Student: The target is a nitroreductase family deazaflavin-dependent oxidoreductase from the Terrabacteria group.

Target sequence: MGQSQRDMRAALQRRSEIEITVKGRNSGRSYSYPVWFVLEGEALYLLPVRGTETGWYKNLRQAPTLQVRAGQQALTANVRLIEDQSRVAAIAERFREKYGASQIQTYYPLINVAVEVPLTGRPG

Starting nanobody, numbered sequentially along its chain: DVQLVESGGGVVQPGGSLRLSCVASGYGVESLDMGWYRQAPGKEREKVAHIDINLKITYADSAKGRFTISRDESKNTVYLQMNSLRPEDTAAYYCRAERFPSFRDYWGQGTLVTVSS

In silico complex, binder last:
């Protein structure tokens, strides 16, 4: 694990929220989205709040690259889209442990996909 | 952070229509609970219409049947279509966004709507 990966991991461990930036599939413009996440192993995991219907998730289906910003740390990564329902359910349980089941029930009406962001992406 | 810029206000006769736009910058609108509020002189600011990040829409009673809120993610914009306007709709109209998560409020500068004969 390189120094930039350790720095990003440390930043993620201190935070409940990060910012992702995703390029729009129609406009080509990039937008940022504050998101919740869980850190597990050498990746962080995201849940799009409307699952596969979420706009930035659809953008990732077309181009699976995003930037993560956590404080002063940033990385750009190629992401993996997780559609295996047993893996999605396990990730959702980690979200419930971190943020509380009530909060997840309130804000995530559809949990049918997750996004894996490897920490081995390029710094910046 | 989010900046909100409203447009589309103006002077219109009773029974007329206006379409207000609120363009968001910085964050994508799908991470924003967004709504339209209005404030007439001497009155408290009141909610007119709201669309949350899950596309759930609510209207104030005074707006139901006449106003329609909508979201266009490709233009990062929320609209308020106002039909059958009445003099009592005269107000400054403000776009408000509340981001998810960590719920910070953002307000636009407002756009004036005057309904007069």
């Amino acid at each position: 694990m390189g120094q930039s990966q350790r720095d990003m991991r440390a930043a993620l461990q201190r935070r409940s929220e990060i910012e992702i930036t995703v390029k729009g599939r129609n406009s080509g413009r990039s937008y940022s989205y504050p998101v919740w996440f869980v850190l597990e192993g050498e990746a962080l995991y995201l849940l799009p709040v409307r699952g596969t219907e979420t706009g930035w998730y659809k953008n990732l289906r077309q181009a699976p690259t995003l930037q993560v910003r956590a404080g002063q740390q940033a990385l750009t990564a190629n992401v993996r889209l997780i559609e295996d329902q047993s893996r999605v359910a396990a990730i959702a349980e980690r979200f419930r442990e971190k943020y509380g089941a009530s909060q997840i029930q309130t804000y995530y009406p559809l949990i049918n996909v997750a996004v894996e962001v490897p920490l081995t992406g390029r710094p910046g | 952070d989010v900046q909100l810029v409203e447009s589309g206000g103006g002077v219109v006769q009773p029974g007329g229509s206006l379409r207000l736009s609120c363009v968001a910058s910085g964050y994508g609108v799908e991470s924003l609970d967004m709504g339209w509020y209005r404030q007439a002189p001497g009155k408290e600011r009141e909610k007119v219409a709201h669309i949350d990040i899950n596309l759930k829409i609510t209207y104030a009673d005074s707006a139901k049947g006449r106003f329609t809120i909508s979201r266009d993610e490709s233009k990062n914009t929320v609209y308020l279509q106002m039909n059958s306007l009445r003099p009592e709709d005269t107000a400054a109209y403000y776009c408000r966004a509340e981001r998810f998560p960590s719920f910070r409020d953002y307000w636009g500068q407002g756009t004036l709507v005057t309904v007069s004969s």

Tutor: The structures and binding effects here are model predictions, so experiments might show something different.

Student: What happens with tyrosine in place of the binder's Phe100, in CDR3?

Tutor: Predicted binding is greatly reduced. Phe100 lies against the target's Trp36, Val49 and Tyr107, a largely hydrophobic patch, while the tyrosine variant has no reliably modelled pose. The added hydroxyl may be hard to accommodate in this setting, but that is a guess. The starting sequence remains the working design.

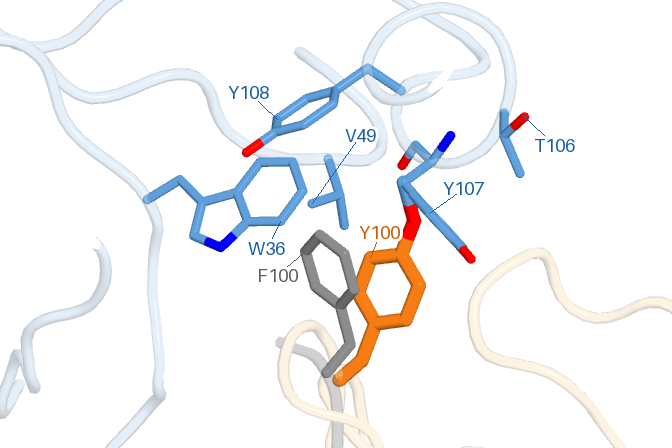
Tyrosine in place of Phe100 near Trp36, Val49 and Tyr107, with the old side chain gray, the new one orange and target residues blue. Here and below, any dashes link polar atoms that lie close in one sampled model; the text counts only contacts that most of the models share.

Student: And methionine in place of Ser31, in CDR1?

Tutor: Predicted affinity is lower. The serine only grazes the target's Tyr33 and Pro34. Methionine rests on Tyr33, and the binder's Ser102 gains a backbone hydrogen bond to target Glu17. However, binder Gly26 loses its backbone bond to target Ser32, and binder Glu30 loses its bonds to the backbone of target Gly55 and Trp56. The longer side chain seems to displace CDR1, and we keep serine.

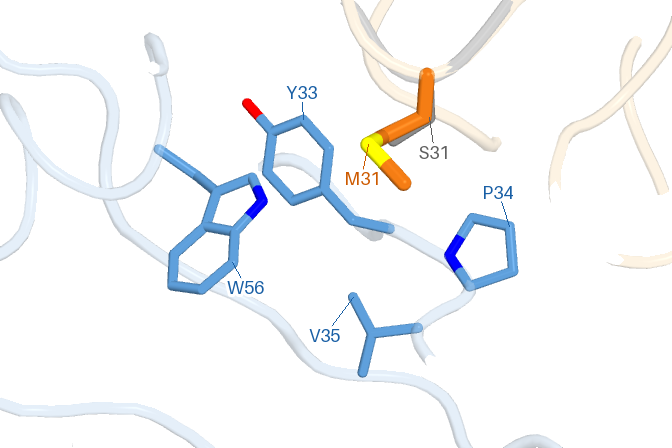
Methionine in place of Ser31, with target Tyr33, Pro34 and Trp56.

Student: What about isoleucine in place of Pro101, in CDR3?

Tutor: Predicted binding is sharply reduced, so proline stays. It nestles against the target's Glu17, Pro34, Val35 and Trp36. With isoleucine the complex cannot be modelled with confidence. The site may be too tight for that larger side chain.

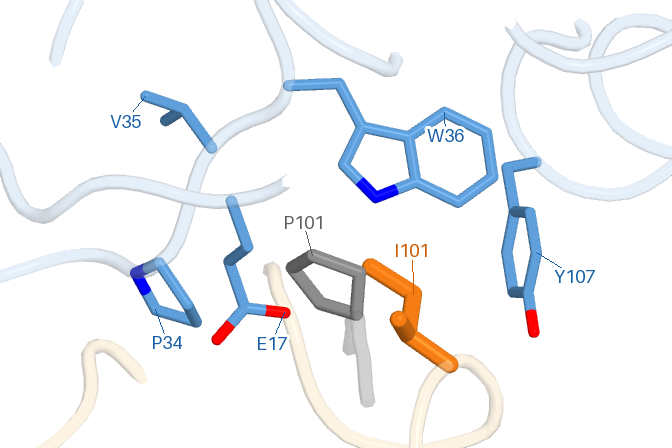
Isoleucine in place of Pro101, with target Glu17, Pro34, Val35 and Trp36.

Student: Suppose we put arginine in place of Phe103, also in CDR3.

Tutor: Predicted affinity is much higher. Phenylalanine simply leans on Tyr107, in a target helix, whereas arginine hydrogen bonds to it. Binder Glu30 also comes to touch target Thr54, and binder Ser102 adds a backbone bond to target Glu17. A polar partner for the tyrosine appears to suit this spot. This becomes the working design.

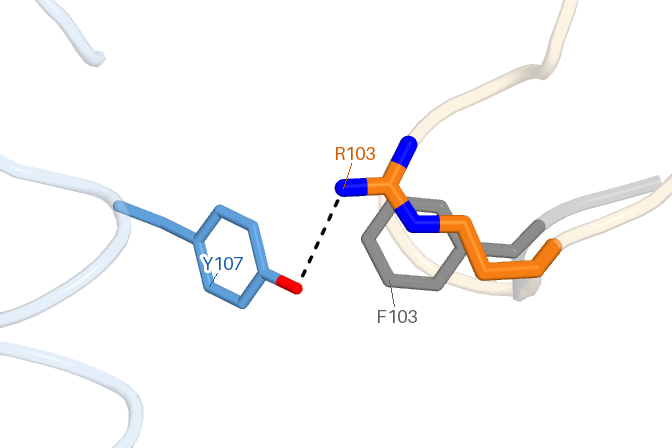
Arginine in place of Phe103, with target Tyr107.

Student: How about leucine in place of Gly26 together with isoleucine in place of Ser31?

Tutor: Predicted binding is heavily reduced, and neither is kept. Gly26 bonds backbone to backbone with Ser32 in a target strand, and Ser31 just brushes the target's Tyr33 and Pro34. The variant has no dependable pose. Added bulk may keep CDR1 off the strand, though we cannot say which substitution is responsible.

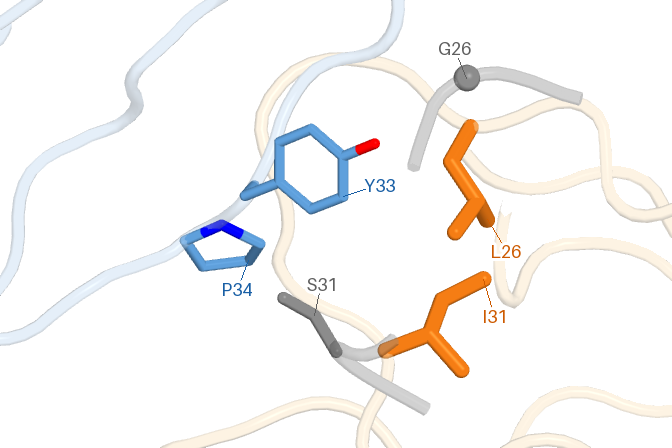
Leucine in place of Gly26 and isoleucine in place of Ser31, laid onto the earlier design's pose, with target Tyr33 and Pro34.

Student: What comes of methionine in place of Tyr27, with asparagine in place of Pro101?

Tutor: Far lower predicted affinity. Tyr27, in CDR1, hydrogen bonds to the target's Glu19 and covers its Ser32 and Pro34, and methionine has no hydroxyl to make that bond. Pro101 fills the site by target Trp36. With both replaced, no trustworthy pose emerges and their effects cannot be separated. The working design stands.

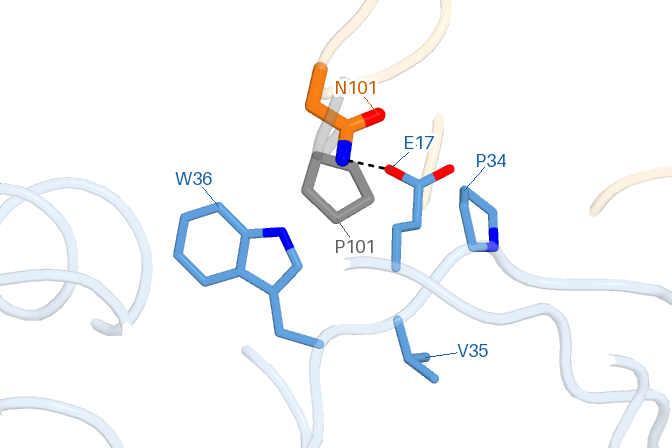
Asparagine in place of Pro101, with target Glu17, Pro34, Val35 and Trp36.

Student: And histidine in place of Asn54, in CDR2?

Tutor: Predicted binding is improved. Asparagine here touches the target's Pro109. Histidine keeps that contact, lies against target Tyr107 and hydrogen bonds to its backbone, while binder Tyr27 settles against target Glu19. A compact polar ring can both pack and bond, which probably helps. His54 joins Arg103 in the working design.

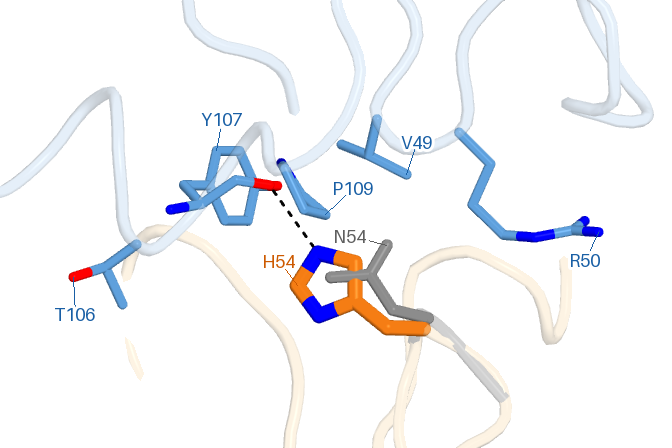
Histidine in place of Asn54, with target Val49, Tyr107 and Pro109.

Student: On this background, what does tyrosine in place of Phe100 do?

Tutor: Predicted affinity is considerably lower. Either ring rests on the target's Tyr107. Binder Glu30 gains contact with target Tyr33, and binder Pro101 loses contact with target Val35. Those small shifts do not explain so large a drop. Phenylalanine stays.

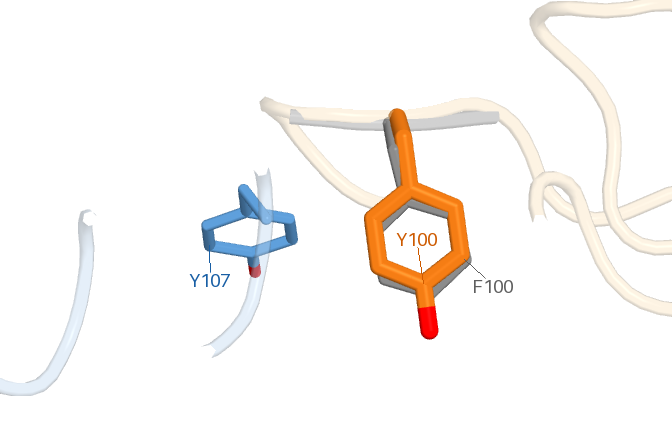
Tyrosine in place of Phe100, with target Tyr107.

Student: What if glutamine goes in place of Gly28, and leucine in place of His54?

Tutor: Predicted binding is reduced. Glutamine lies on the target's Tyr31 and Tyr33, but the backbone bonds from binder positions 26 and 28 to target Ser32 disappear. Binder Glu30 also lets go of target Thr54 and Gly55. Leucine keeps contact with target Pro109 but cannot make histidine's bond to Tyr107. New packing, including binder Tyr27 on target Tyr33 and binder Phe100 on target Tyr108, apparently fails to compensate. Either substitution could be at fault, and both are dropped.

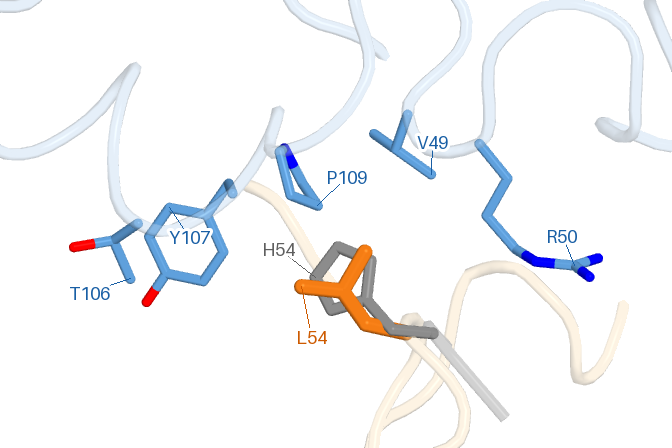
Leucine in place of His54, with target Tyr107 and Pro109.

Student: What about leucine in place of Gly28, on its own?

Tutor: Predicted affinity is much lower, and glycine stays. Its backbone pairs with the target's Ser32, whereas the leucine variant cannot be placed with any certainty. Together with the glutamine result, this suggests that CDR1 needs glycine's small size or backbone freedom to lie along the strand.

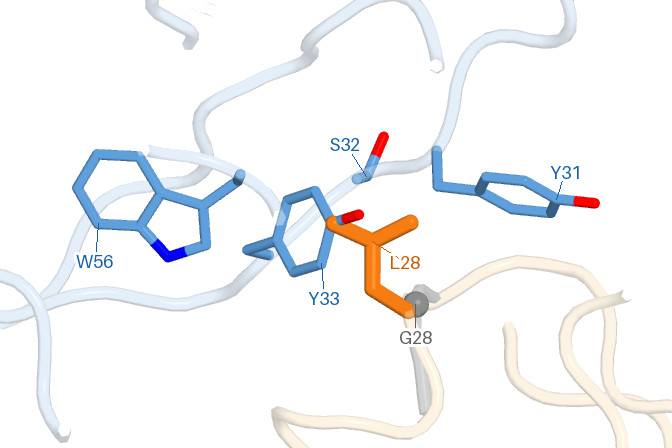
Leucine in place of Gly28, laid onto the earlier design's pose, with target Tyr31, Ser32 and Tyr33.

Student: And threonine in place of Pro101?

Tutor: This gives higher predicted affinity. Threonine keeps proline's contacts with the target's Glu17, Pro34, Val35 and Trp36. It also hydrogen bonds to Glu17 and, through its backbone, to Trp36. Binder Ser102 gives up its backbone bond to Glu17, but binder Glu30 and Ser31 settle on target Tyr33, and binder Ile53 on target Val49. Unlike proline, threonine has a backbone NH, and unlike isoleucine, it is small and carries a hydroxyl. That combination may be what suits the site. Thr101 enters the working design.

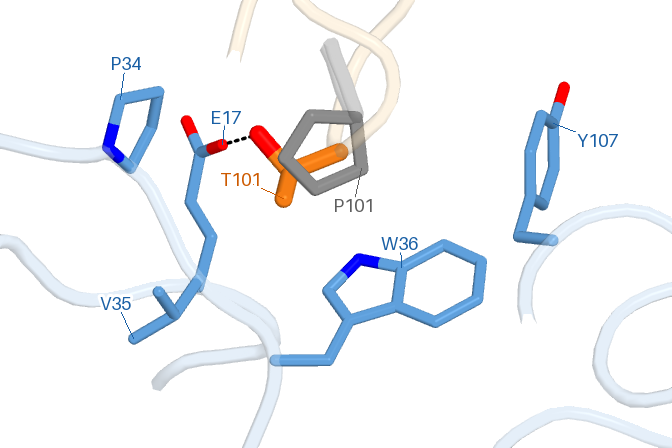
Threonine in place of Pro101, with target Glu17, Pro34, Val35 and Trp36.

Student: How does arginine in place of Ser31 fare?

Tutor: Predicted binding is strongly reduced. Serine now sits against the target's Tyr33 and Pro34, and arginine leaves the complex without a credible pose. Every larger residue tried here has come with a loss, which points to limited room. We keep serine.

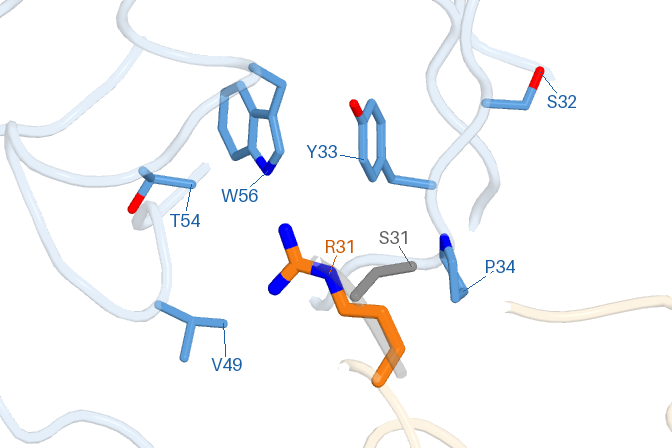
Arginine in place of Ser31, with target Tyr33, Pro34 and Trp56.

Student: What follows from asparagine in place of His54, plus valine in place of Arg99 in CDR3?

Tutor: Predicted binding is improved. Asparagine retains the bond to the target's Tyr107 backbone and the contact with Pro109. It gives up histidine's packing on Tyr107 and a bond histidine had formed to the target's Val49 backbone. Valine still touches target Pro34 but cannot make Arg99's salt bridge with target Glu17, which the binder's Arg104 takes over. Binder Ser31 now bonds to the Pro34 backbone, and binder Ile53 reaches Tyr107. The loops seem to settle into a better fit, though neither substitution can be credited alone. Both go into the working design.

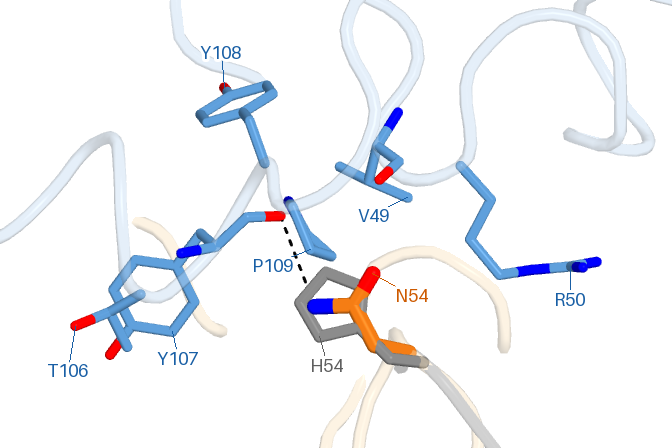
Asparagine in place of His54, with target Val49, Tyr107 and Pro109.

Student: With those present, what about tyrosine in place of Phe100?

Tutor: Predicted binding is essentially unchanged. Both rings lie against the target's Trp36, Val49 and Tyr107, and the hydroxyl adds no bond. The altered CDR3 may accommodate it better, so the earlier losses appear to depend on the surrounding sequence. With nothing gained, phenylalanine stays.

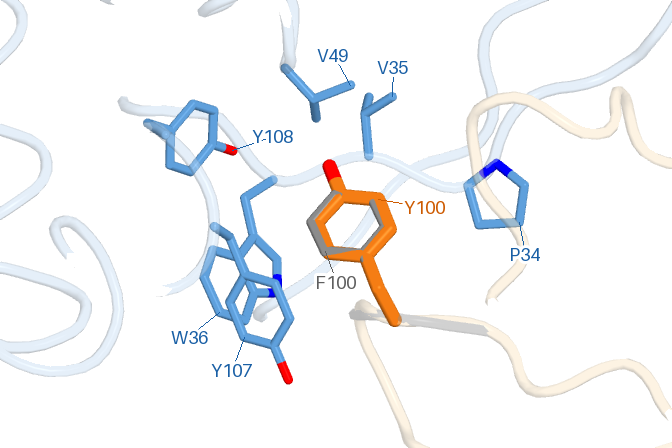
Tyrosine in place of Phe100, with target Trp36, Val49 and Tyr107.

Student: And tyrosine in place of Asn54?

Tutor: Predicted affinity is far lower. Tyrosine preserves the bond to the target's Tyr107 backbone and the Pro109 contact, and adds packing on Tyr107. But the neighboring binder Ile53 comes away from target Val49 and Tyr107, and binder Ser31 loses its bond to target Pro34. A ring larger than histidine's may wedge the surfaces apart. Asparagine remains.

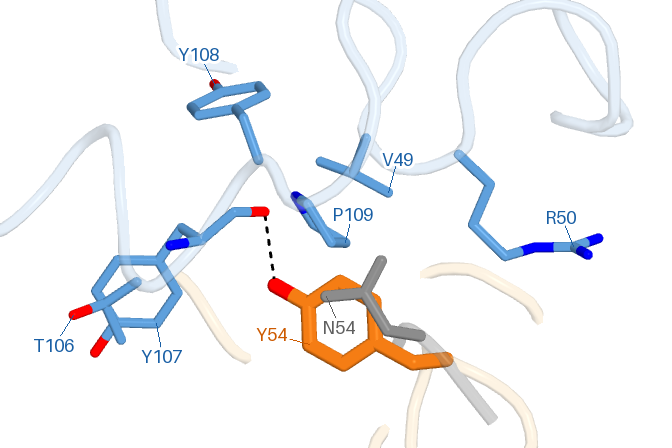
Tyrosine in place of Asn54, with target Val49, Tyr107 and Pro109.

Student: What does glutamate in place of Leu55, in CDR2, do?

Tutor: Predicted binding is reduced. Leucine lies against Arg50 in a target loop. Glutamate might seem a natural partner for that positive charge, yet it hardly reaches it and forms no salt bridge. It probably sacrifices packing for no return, so leucine stays.

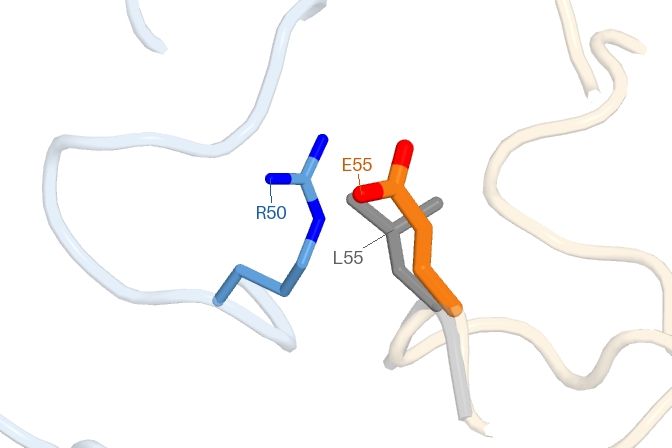
Glutamate in place of Leu55, with target Arg50.

Student: How about tryptophan in place of Asn54, with tyrosine in place of Arg104?

Tutor: Predicted binding is greatly reduced. Tryptophan spreads over the target's Val49, Tyr107 and Pro109 and keeps the bond to the Tyr107 backbone. Tyr104 makes no lasting contact, so the salt bridge to target Glu17 is gone. In CDR1, Tyr27, Glu30 and Ser31 lose packing on the target's Glu19, Thr54 and Tyr33, respectively. Bulk and the lost charge could each contribute, and neither substitution is kept.

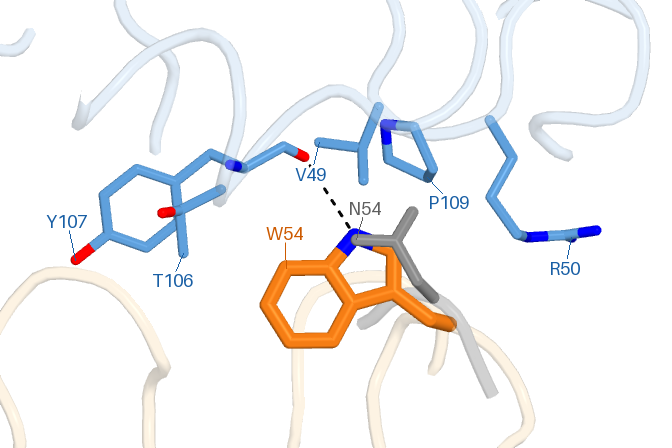
Tryptophan in place of Asn54, with target Val49, Tyr107 and Pro109.

Student: And serine in place of Gly26?

Tutor: Predicted affinity is about the same. Serine makes the same backbone bond to the target's Ser32 as glycine. That bond needs no side chain, and a small one seems to be tolerated. The working design keeps glycine.

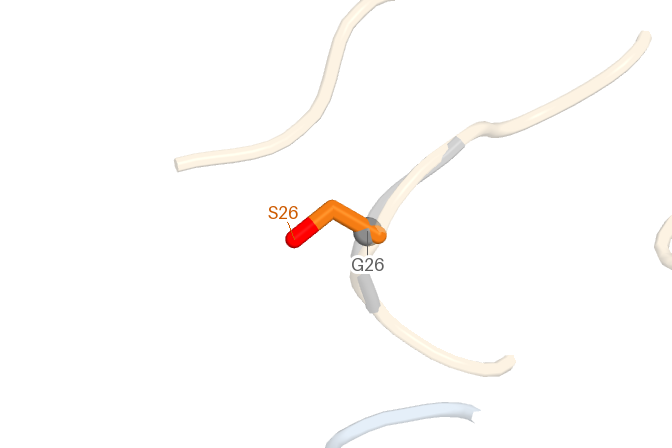
Serine in place of Gly26, with no target residue close enough to be drawn.

Student: Which design comes out best overall?

Tutor: The one with valine in place of Arg99, threonine in place of Pro101 and arginine in place of Phe103, with position 54 back to asparagine. Its predicted binding is greatly improved over the start, and its interface is modelled with confidence.

Final sequence: DVQLVESGGGVVQPGGSLRLSCVASGYGVESLDMGWYRQAPGKEREKVAHIDINLKITYADSAKGRFTISRDESKNTVYLQMNSLRPEDTAAYYCRAEVFTSRRDYWGQGTLVTVSS

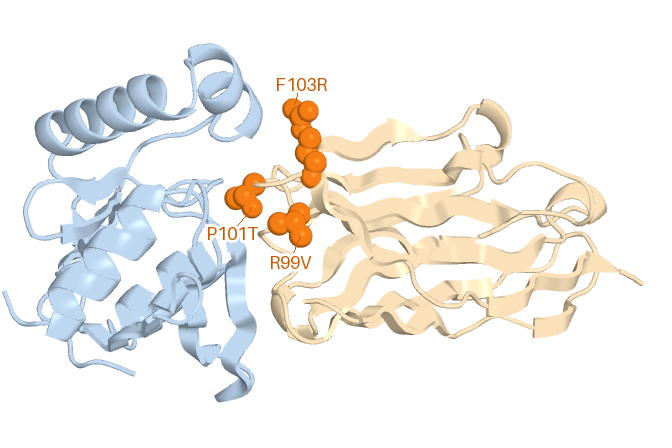
The whole final complex, with the target pale blue, the binder pale orange and the side chains that differ from the start as orange spheres.

Student: So what does this target want from a binder?

Tutor: The predictions favor a CDR1 that lies close along the target's strand. That means glycine or serine at 26 and glycine at 28, pairing with target Ser32, and a small serine at 31 by target Tyr33 and Pro34. The binder's Tyr27 bonds to target Glu19, while its Glu30 bonds to the backbone of target Gly55 and Trp56 and forms a salt bridge with target Arg50.

In CDR2, they favor a modest polar residue at 54, asparagine or histidine, bonding to the target's Tyr107 backbone. On either side, hydrophobic Ile53 meets target Val49 and Tyr107, and Leu55 meets target Arg50.

In CDR3, they favor phenylalanine at 100 on the patch formed by target Trp36, Val49 and Tyr107, and threonine at 101 bonding to target Glu17 and Trp36. Valine at 99 touches target Pro34, leaving Arg104 to pair with Glu17. Arginine at 103 brings a large predicted gain, although it holds no steady contact in the final model.

They disfavor bulk at binder positions 28 and 31, large aromatic rings at 54, glutamate at 55 and isoleucine at 101. Tyrosine at 100 is neutral at best. Extra packing tends not to pay when it costs the hydrogen bonds that hold the loops against the target.